Changing a minibinder against a PKD domain-containing protein from Prevotellaceae

Target sequence: MTIDFDFTVAINDIAPGTVSIINKSKGGSQYEWTFEGGIPSTSNQQHPGTITFADGGEHKIHLRVFNGSKYEERTKTLTLQPPIQADF

Starting minibinder sequence: QNSNYYLSKRKQQFFNKKSSKIMNKWDKQGGSLEKAALFINHAWSLFQRLAKKSETAAERFAERLEKAAEKAIKKKSEKELMQLADSIAKQV

In silico complex, binder last:
Amino acid sequence: MTIDFDFTVAINDIAPGTVSIINKSKGGSQYEWTFEGGIPSTSNQQHPGTITFADGGEHKIHLRVFNGSKYEERTKTLTLQPPIQADF
Amino acid sequence: QNSNYYLSKRKQQFFNKKSSKIMNKWDKQGGSLEKAALFINHAWSLFQRLAKKSETAAERFAERLEKAAEKAIKKKSEKELMQLADSIAKQV
């Protein structure tokens, strides 16, 4: 069982910071996500979709992956800035 | 402002339920998850624009996208799937 994930920042006219989650974990059967300051703030889906963060700064994303009685966990920090308004 | 925040939360939960199903099928078929994330970002942008005009239209878009993607994932390229999403957004 391996645990890893990445995220991509959505572009265009979205809320202050929206990311899509890329779950790269292998061999898991159950998933627990925590998105500090995010909407949604938790998920139990293998592929949780988009998460929106209302504030800039650092947000911790935590994943726990289960395979029966075993689990692995990993935390990554996402740093966001508020969307910048165009001057022109 | 707080009203818009709460409505976005409910809409995002609805969209994520549909996109999770799409991503599960994409992953099961061995597709690129990075490309799938780009597709989901594109679909989310379309969903948000529709939702500003009509919540019902946005929900129909997400439902039709899930059904169409389930049938099309093996047969269509990433570009063709994005074009499919654009077409569905125009129809709703």

All structures and binding effects described here were computed, not measured.

Round 1 changed the binder with D27->T and R49->K, and the modelled interface deteriorated sharply. D27, in helix 1, had hydrogen-bonded to target Q46 and H47, whereas R49 only grazed the target. The variant had no reliable pose. Losing the aspartate's bonds seemed the likelier cause, though neither change was tested alone. The starting design remained the template.

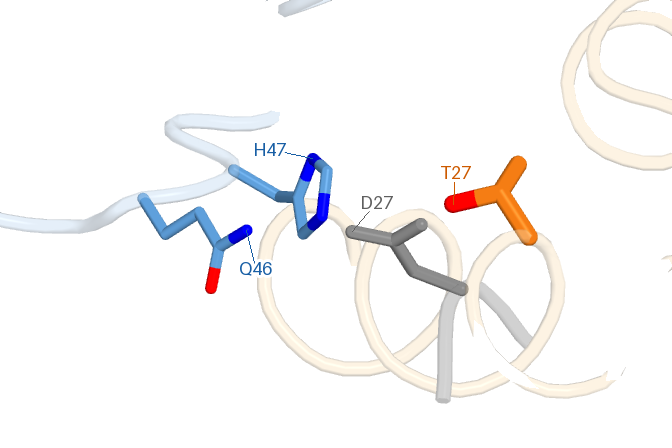
D27->T overlaid on the template's pose near target Q46 and H47, with the old side chain gray, the new one orange and target residues blue. Throughout, dashed lines are the polar contacts of just the one model drawn; the text counts only contacts that most of the models share.

Round 2 tried L33->G in helix 2, which was predicted to bind more weakly. The leucine had packed against target H47, while glycine merely brushed target I22. Binder D27 also lost its hydrogen bond to H47, suggesting that the leucine helped hold this patch together.

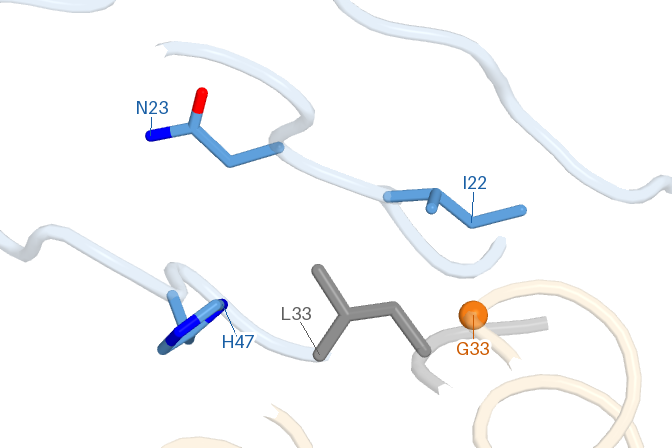
L33->G with target I22, N23 and H47.

Round 3 combined F15->Q, S20->F and L33->Y, giving a much poorer predicted binder. No dependable pose emerged. Binder S20 had hydrogen-bonded to target Q45 and the H47 backbone, which a phenylalanine side chain cannot do. Rings at positions 20 and 33 may also have crowded the surface around target H47.

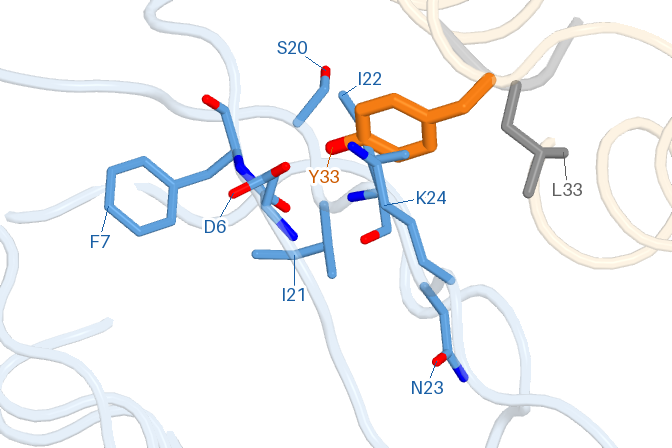
L33->Y overlaid on the template's pose near target S20 to K24.

In round 4, Y5->M, N16->P and L33->F made the modelled interface far worse. Binder Y5 had rested on target I39, and N16 had hydrogen-bonded to target P48 and T50. Proline cannot donate such bonds and tends to break helices, making it a plausible cause, but the variant's placement was too uncertain to tell.

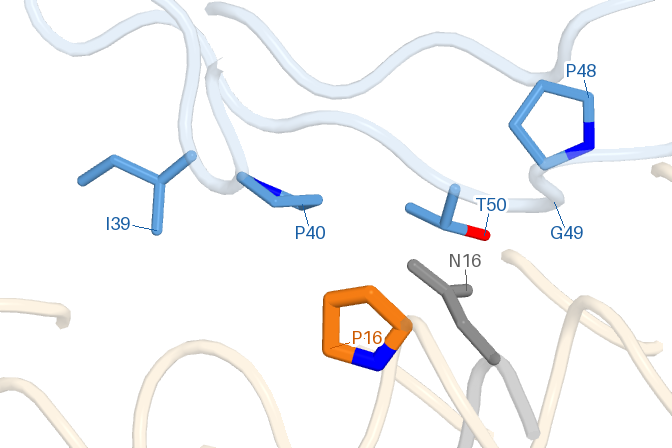
N16->P with target P40, P48, G49 and T50.

With W44->F in round 5, the modelled interface improved. Tryptophan in helix 2 had packed on target T50, and phenylalanine touched both T50 and T18. The binder's N-terminal loop gained contacts with target I14 and P16, although binder Q12 lost its hydrogen bond to the target T50 side chain. The smaller ring apparently fitted better against these strand threonines. This variant became the template.

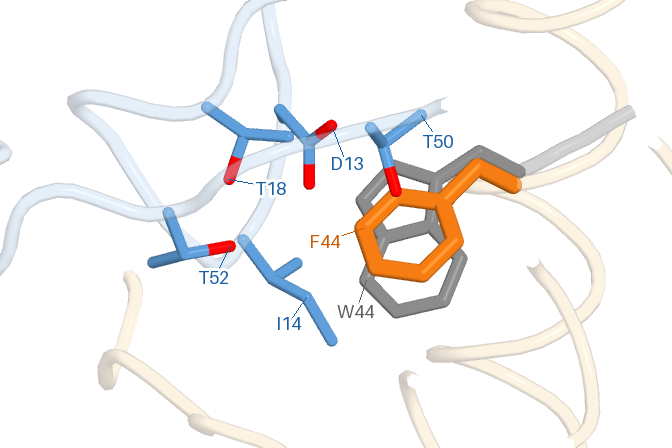
W44->F with target I14, T18, T50 and T52.

Round 6 introduced N4->V and Q13->M, and predicted binding was essentially unchanged. Valine kept the binder loop's contact with target P16 and added I14, while methionine gave up a faint touch on target P40. The extra packing brought no net benefit, and the template was kept.

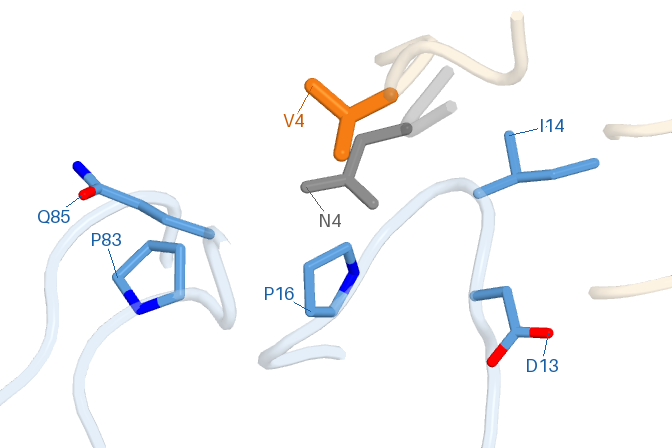
N4->V with target I14 and P16.

Round 7 brought N16->Q, S45->N and E63->D, which together were predicted to bind more tightly. The pose shifted. The longer Q16 packed on target P40 and T50 and hydrogen-bonded to the P48 backbone, while binder S19 took over the bond N16 had made to the target T50 backbone. N45 reached the backbone of target A10, where serine had only skimmed N12, and D63 in helix 3 had no lasting contact. The new bonds may have outweighed the N-terminal loop's lost contacts. All three changes entered the template.

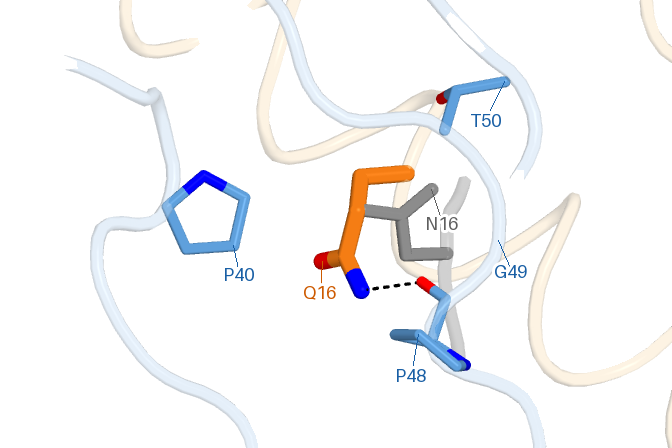
N16->Q with target P40, P48, G49 and T50.

S19->Y, A37->I and N45->M, in round 8, yielded a far poorer predicted binder. It could not be placed with confidence. Binder S19 and N45 had hydrogen-bonded to the target's backbone, and A37 had lain against target I22. Each replacement was bulkier, so crowding and lost bonds were both possible explanations.

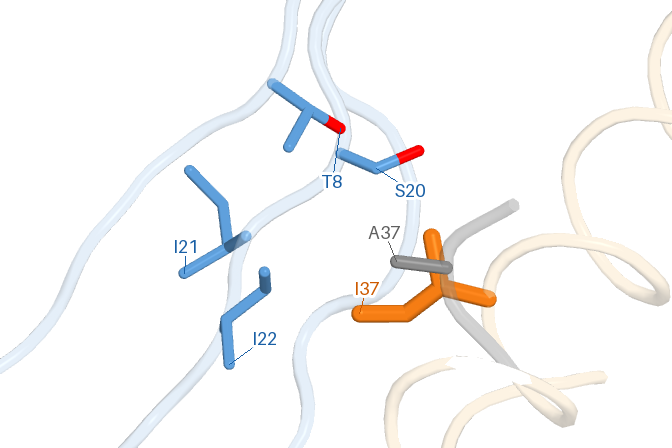
A37->I with target T8, S20, I21 and I22.

Round 9 tested E34->N, F44->K and Q48->M, and the modelled interface deteriorated greatly. Lysine traded the ring's packing on target A10 and T18 for a hydrogen bond to target T52. The pose moved, and binder N45 lost its bond to the target A10 backbone. Positions 34 and 48 made only marginal contact before and after, which suggested that a charged chain was a poor substitute for the ring.

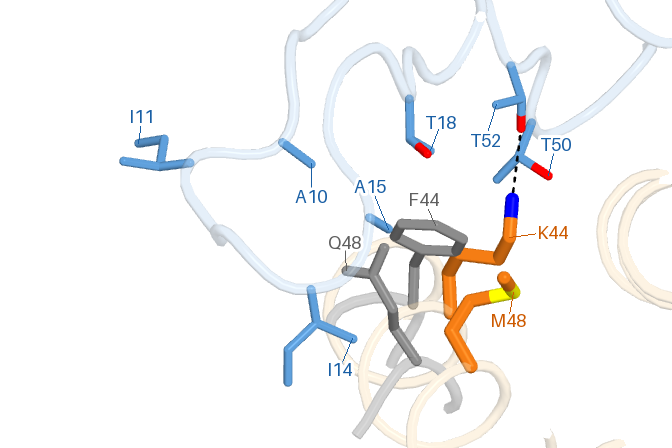
F44->K and Q48->M with target A10, I14, T18 and T52.

Round 10 paired Y6->I with Q13->L and produced a better predicted binder. Isoleucine in the binder's loop packed on target P16, where tyrosine had made no steady contact. Leucine in helix 1 kept glutamine's contact with target I39 and extended it to P40. Both put hydrocarbon against nonpolar loop residues, a likely source of the gain, and both joined the template.

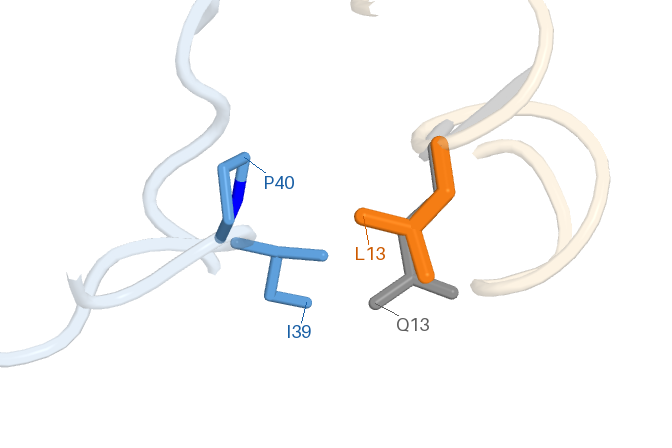
Q13->L with target I39 and P40.

After Q16->E, D27->M and L33->F in round 11, the design was predicted to bind much more weakly. No trustworthy pose was found. Glutamate lacks the amide with which Q16 could donate a bond to the target P48 backbone, and methionine could not reproduce D27's bond to target H47. Phenylalanine also added bulk beside that histidine, so the cause could not be isolated.

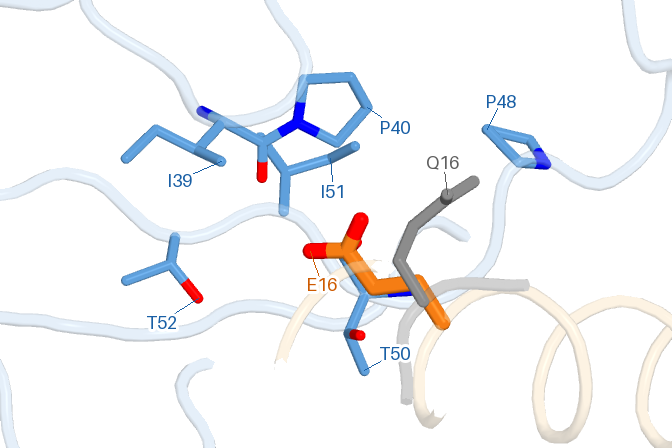
Q16->E overlaid on the template's pose near target P40, P48 and T50.

Round 12 made the single change S19->T, and the modelled interface deteriorated severely. Threonine kept the hydrogen bond to the target T50 backbone and added packing on T50, while binder N41 lost its bond to the target V9 backbone. These modest differences did not explain so large a loss. The site may have had little room beyond serine, consistent with the variant that carried tyrosine there.

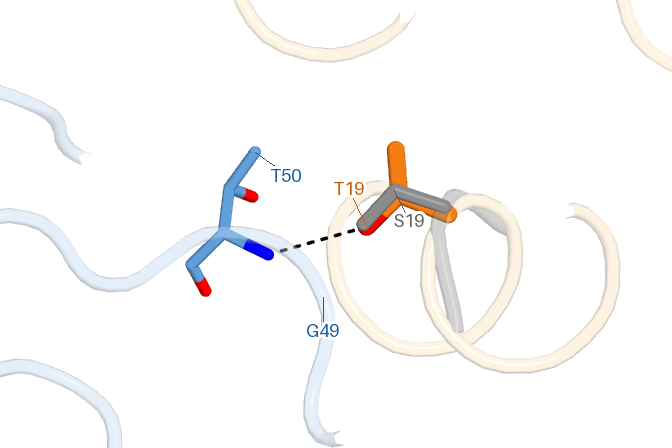
S19->T with target G49 and T50.

In round 13, K17->Q, Q48->T and A57->L improved the modelled interface. Glutamine at position 48 had hardly reached target I11, but threonine hydrogen-bonded to target N12 and packed on I14. Binder F44 gained packing on target N12 and A15, and binder Y5 on target I14. Positions 17 and 57 stayed clear of the target, so threonine's hydroxyl and methyl offered the most direct explanation, though indirect effects remained possible. The template took all three changes.

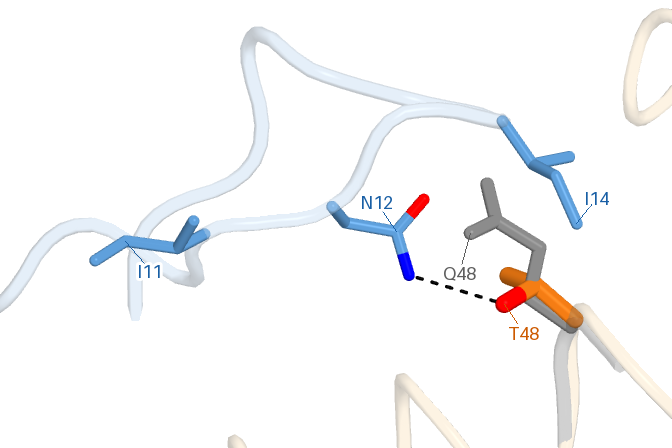
Q48->T with target I11, N12 and I14.

Round 14 applied F15->Y, L33->V and F44->L, resulting in a poorer predicted binder. Tyrosine still packed on target T50, and valine touched target I22 as well as H47. Leucine, however, kept only target T18 from a patch that had included N12 and A15, and binder N41 lost a bond to the target T8 backbone. The reduced coverage may have outweighed new hydrogen bonds from helix 1.

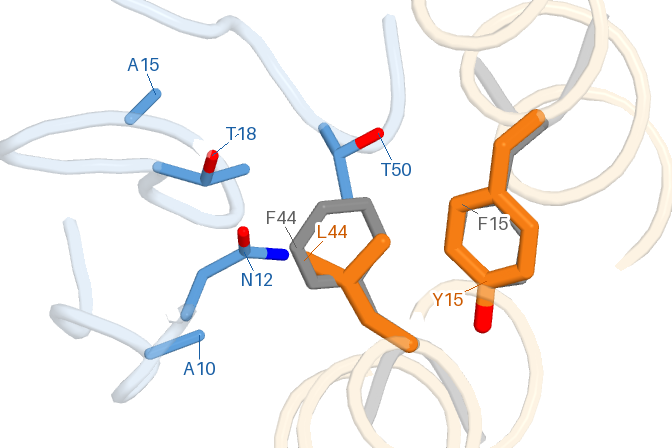
F44->L and F15->Y with target N12, A15, T18 and T50.

F15->N, alone in round 15, was predicted to bind far more weakly. Asparagine replaced the ring's packing on target T50 with a hydrogen bond, and binder F44 lost contact with target N12. Polar bonds must compete with water, and this one apparently could not make up for the lost nonpolar surface.

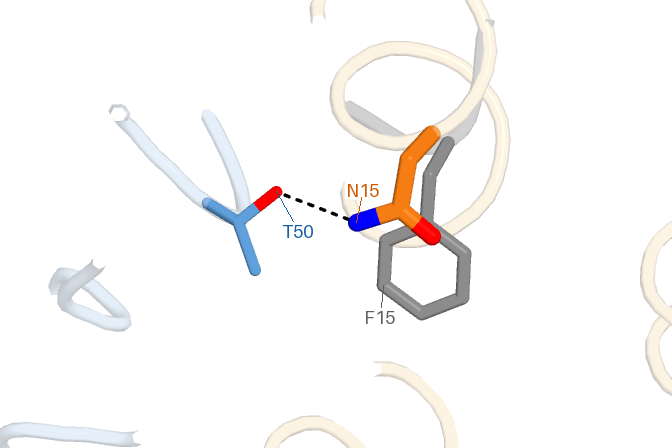
F15->N with target T50.

Round 16 combined Q12->R and M23->K, and the modelled interface became much worse. Binder Q12 had packed on target T52, and M23 on target H47. Positive charges would be costly to bury at such sites, but without a credible pose this remained a guess.

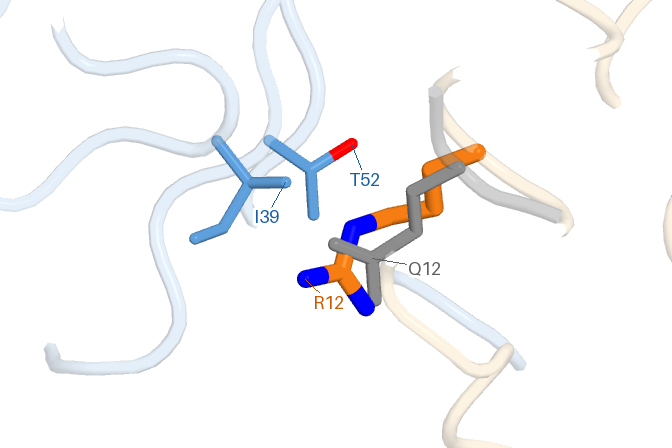
Q12->R overlaid on the template's pose near target I39 and T52.

Round 17 tried N24->S, D27->Y and E34->W, giving a far poorer predicted binder. Its position on the target was unresolved. Binder N24 and D27 had both lain against target H47, and E34 had formed a salt bridge with target K24. Removing both acidic groups in favor of large rings probably disrupted this end of the interface.

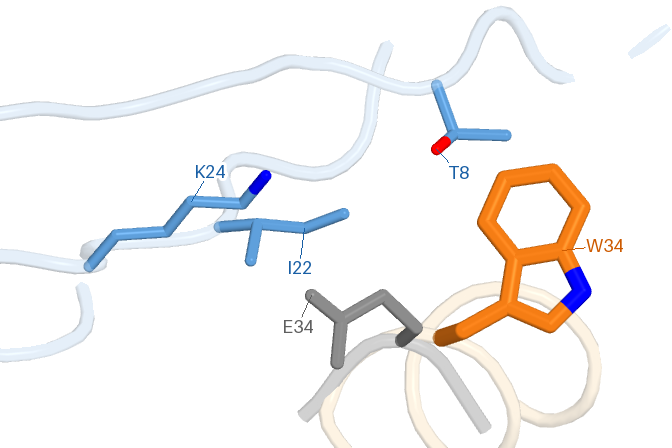
E34->W overlaid on the template's pose near target T8, I22 and K24.

With K11->Q and S20->N in round 18, the modelled interface deteriorated. Position 11 made no steady contact either way. Asparagine kept serine's bond to the target H47 backbone but lost its packing on target P48. Binder N24, F44 and T48 also lost contacts, hinting that the larger side chain unsettled the fit.

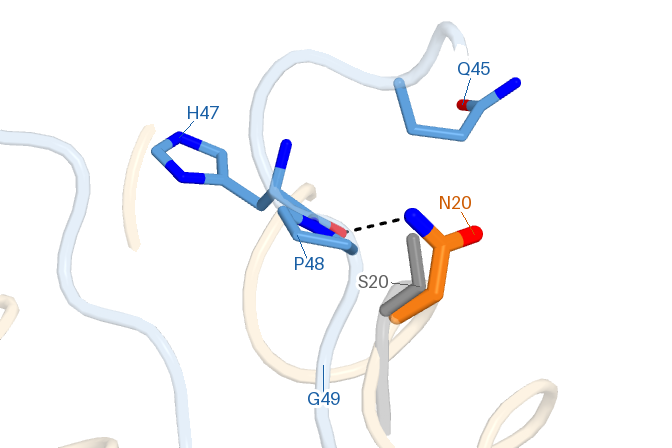
S20->N with target Q45, H47, P48 and G49.

The best design was the template from round 13, a far better predicted binder than the start, with a confidently modelled interface. It carried Y6->I, Q13->L, N16->Q, K17->Q, W44->F, S45->N, Q48->T, A57->L and E63->D.

Its sequence: QNSNYILSKRKQLFFQQKSSKIMNKWDKQGGSLEKAALFINHAFNLFTRLAKKSETLAERFADRLEKAAEKAIKKKSEKELMQLADSIAKQV

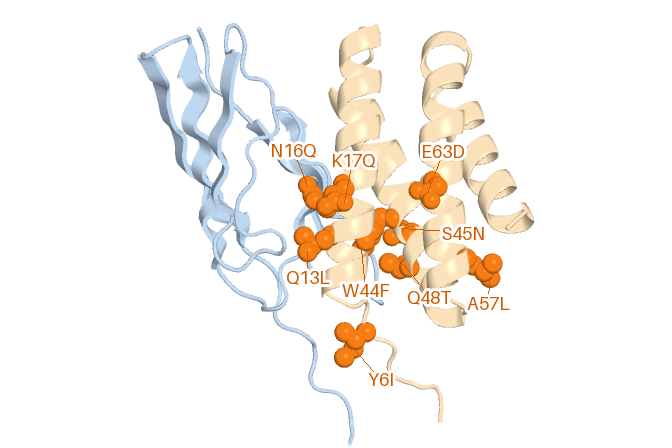
The whole final complex, with the target pale blue, the binder pale orange and side chains that differ from the start as orange spheres.

Against this target, the predictions favored close packing supported by compact polar side chains. In binder helix 1, that meant leucine at 13 against target I39 and P40, phenylalanine at 15 on target T50, and glutamine at 16 and serines at 19 and 20 bonding to the target backbone between H47 and T50. Target H47 was enclosed by binder M23, N24, D27 and L33, with the aspartate supplying a hydrogen bond.

In binder helix 2, they favored phenylalanine at 44 over target N12, A15 and T18, asparagines at 41 and 45 bonding along target T8 to N12, and threonine at 48 beside target N12 and I14. Binder A37 stayed small against target I22, and E34 paired with target K24.

The clearest things to avoid, each tested alone, were glycine at binder position 33, threonine at 19 and asparagine at 15. With less certainty, because the changes came in groups, the predictions also disfavored replacing D27, enlarging position 20, putting rings at 33, giving up the ring at 44, and introducing proline or new charges on the binding face of helix 1.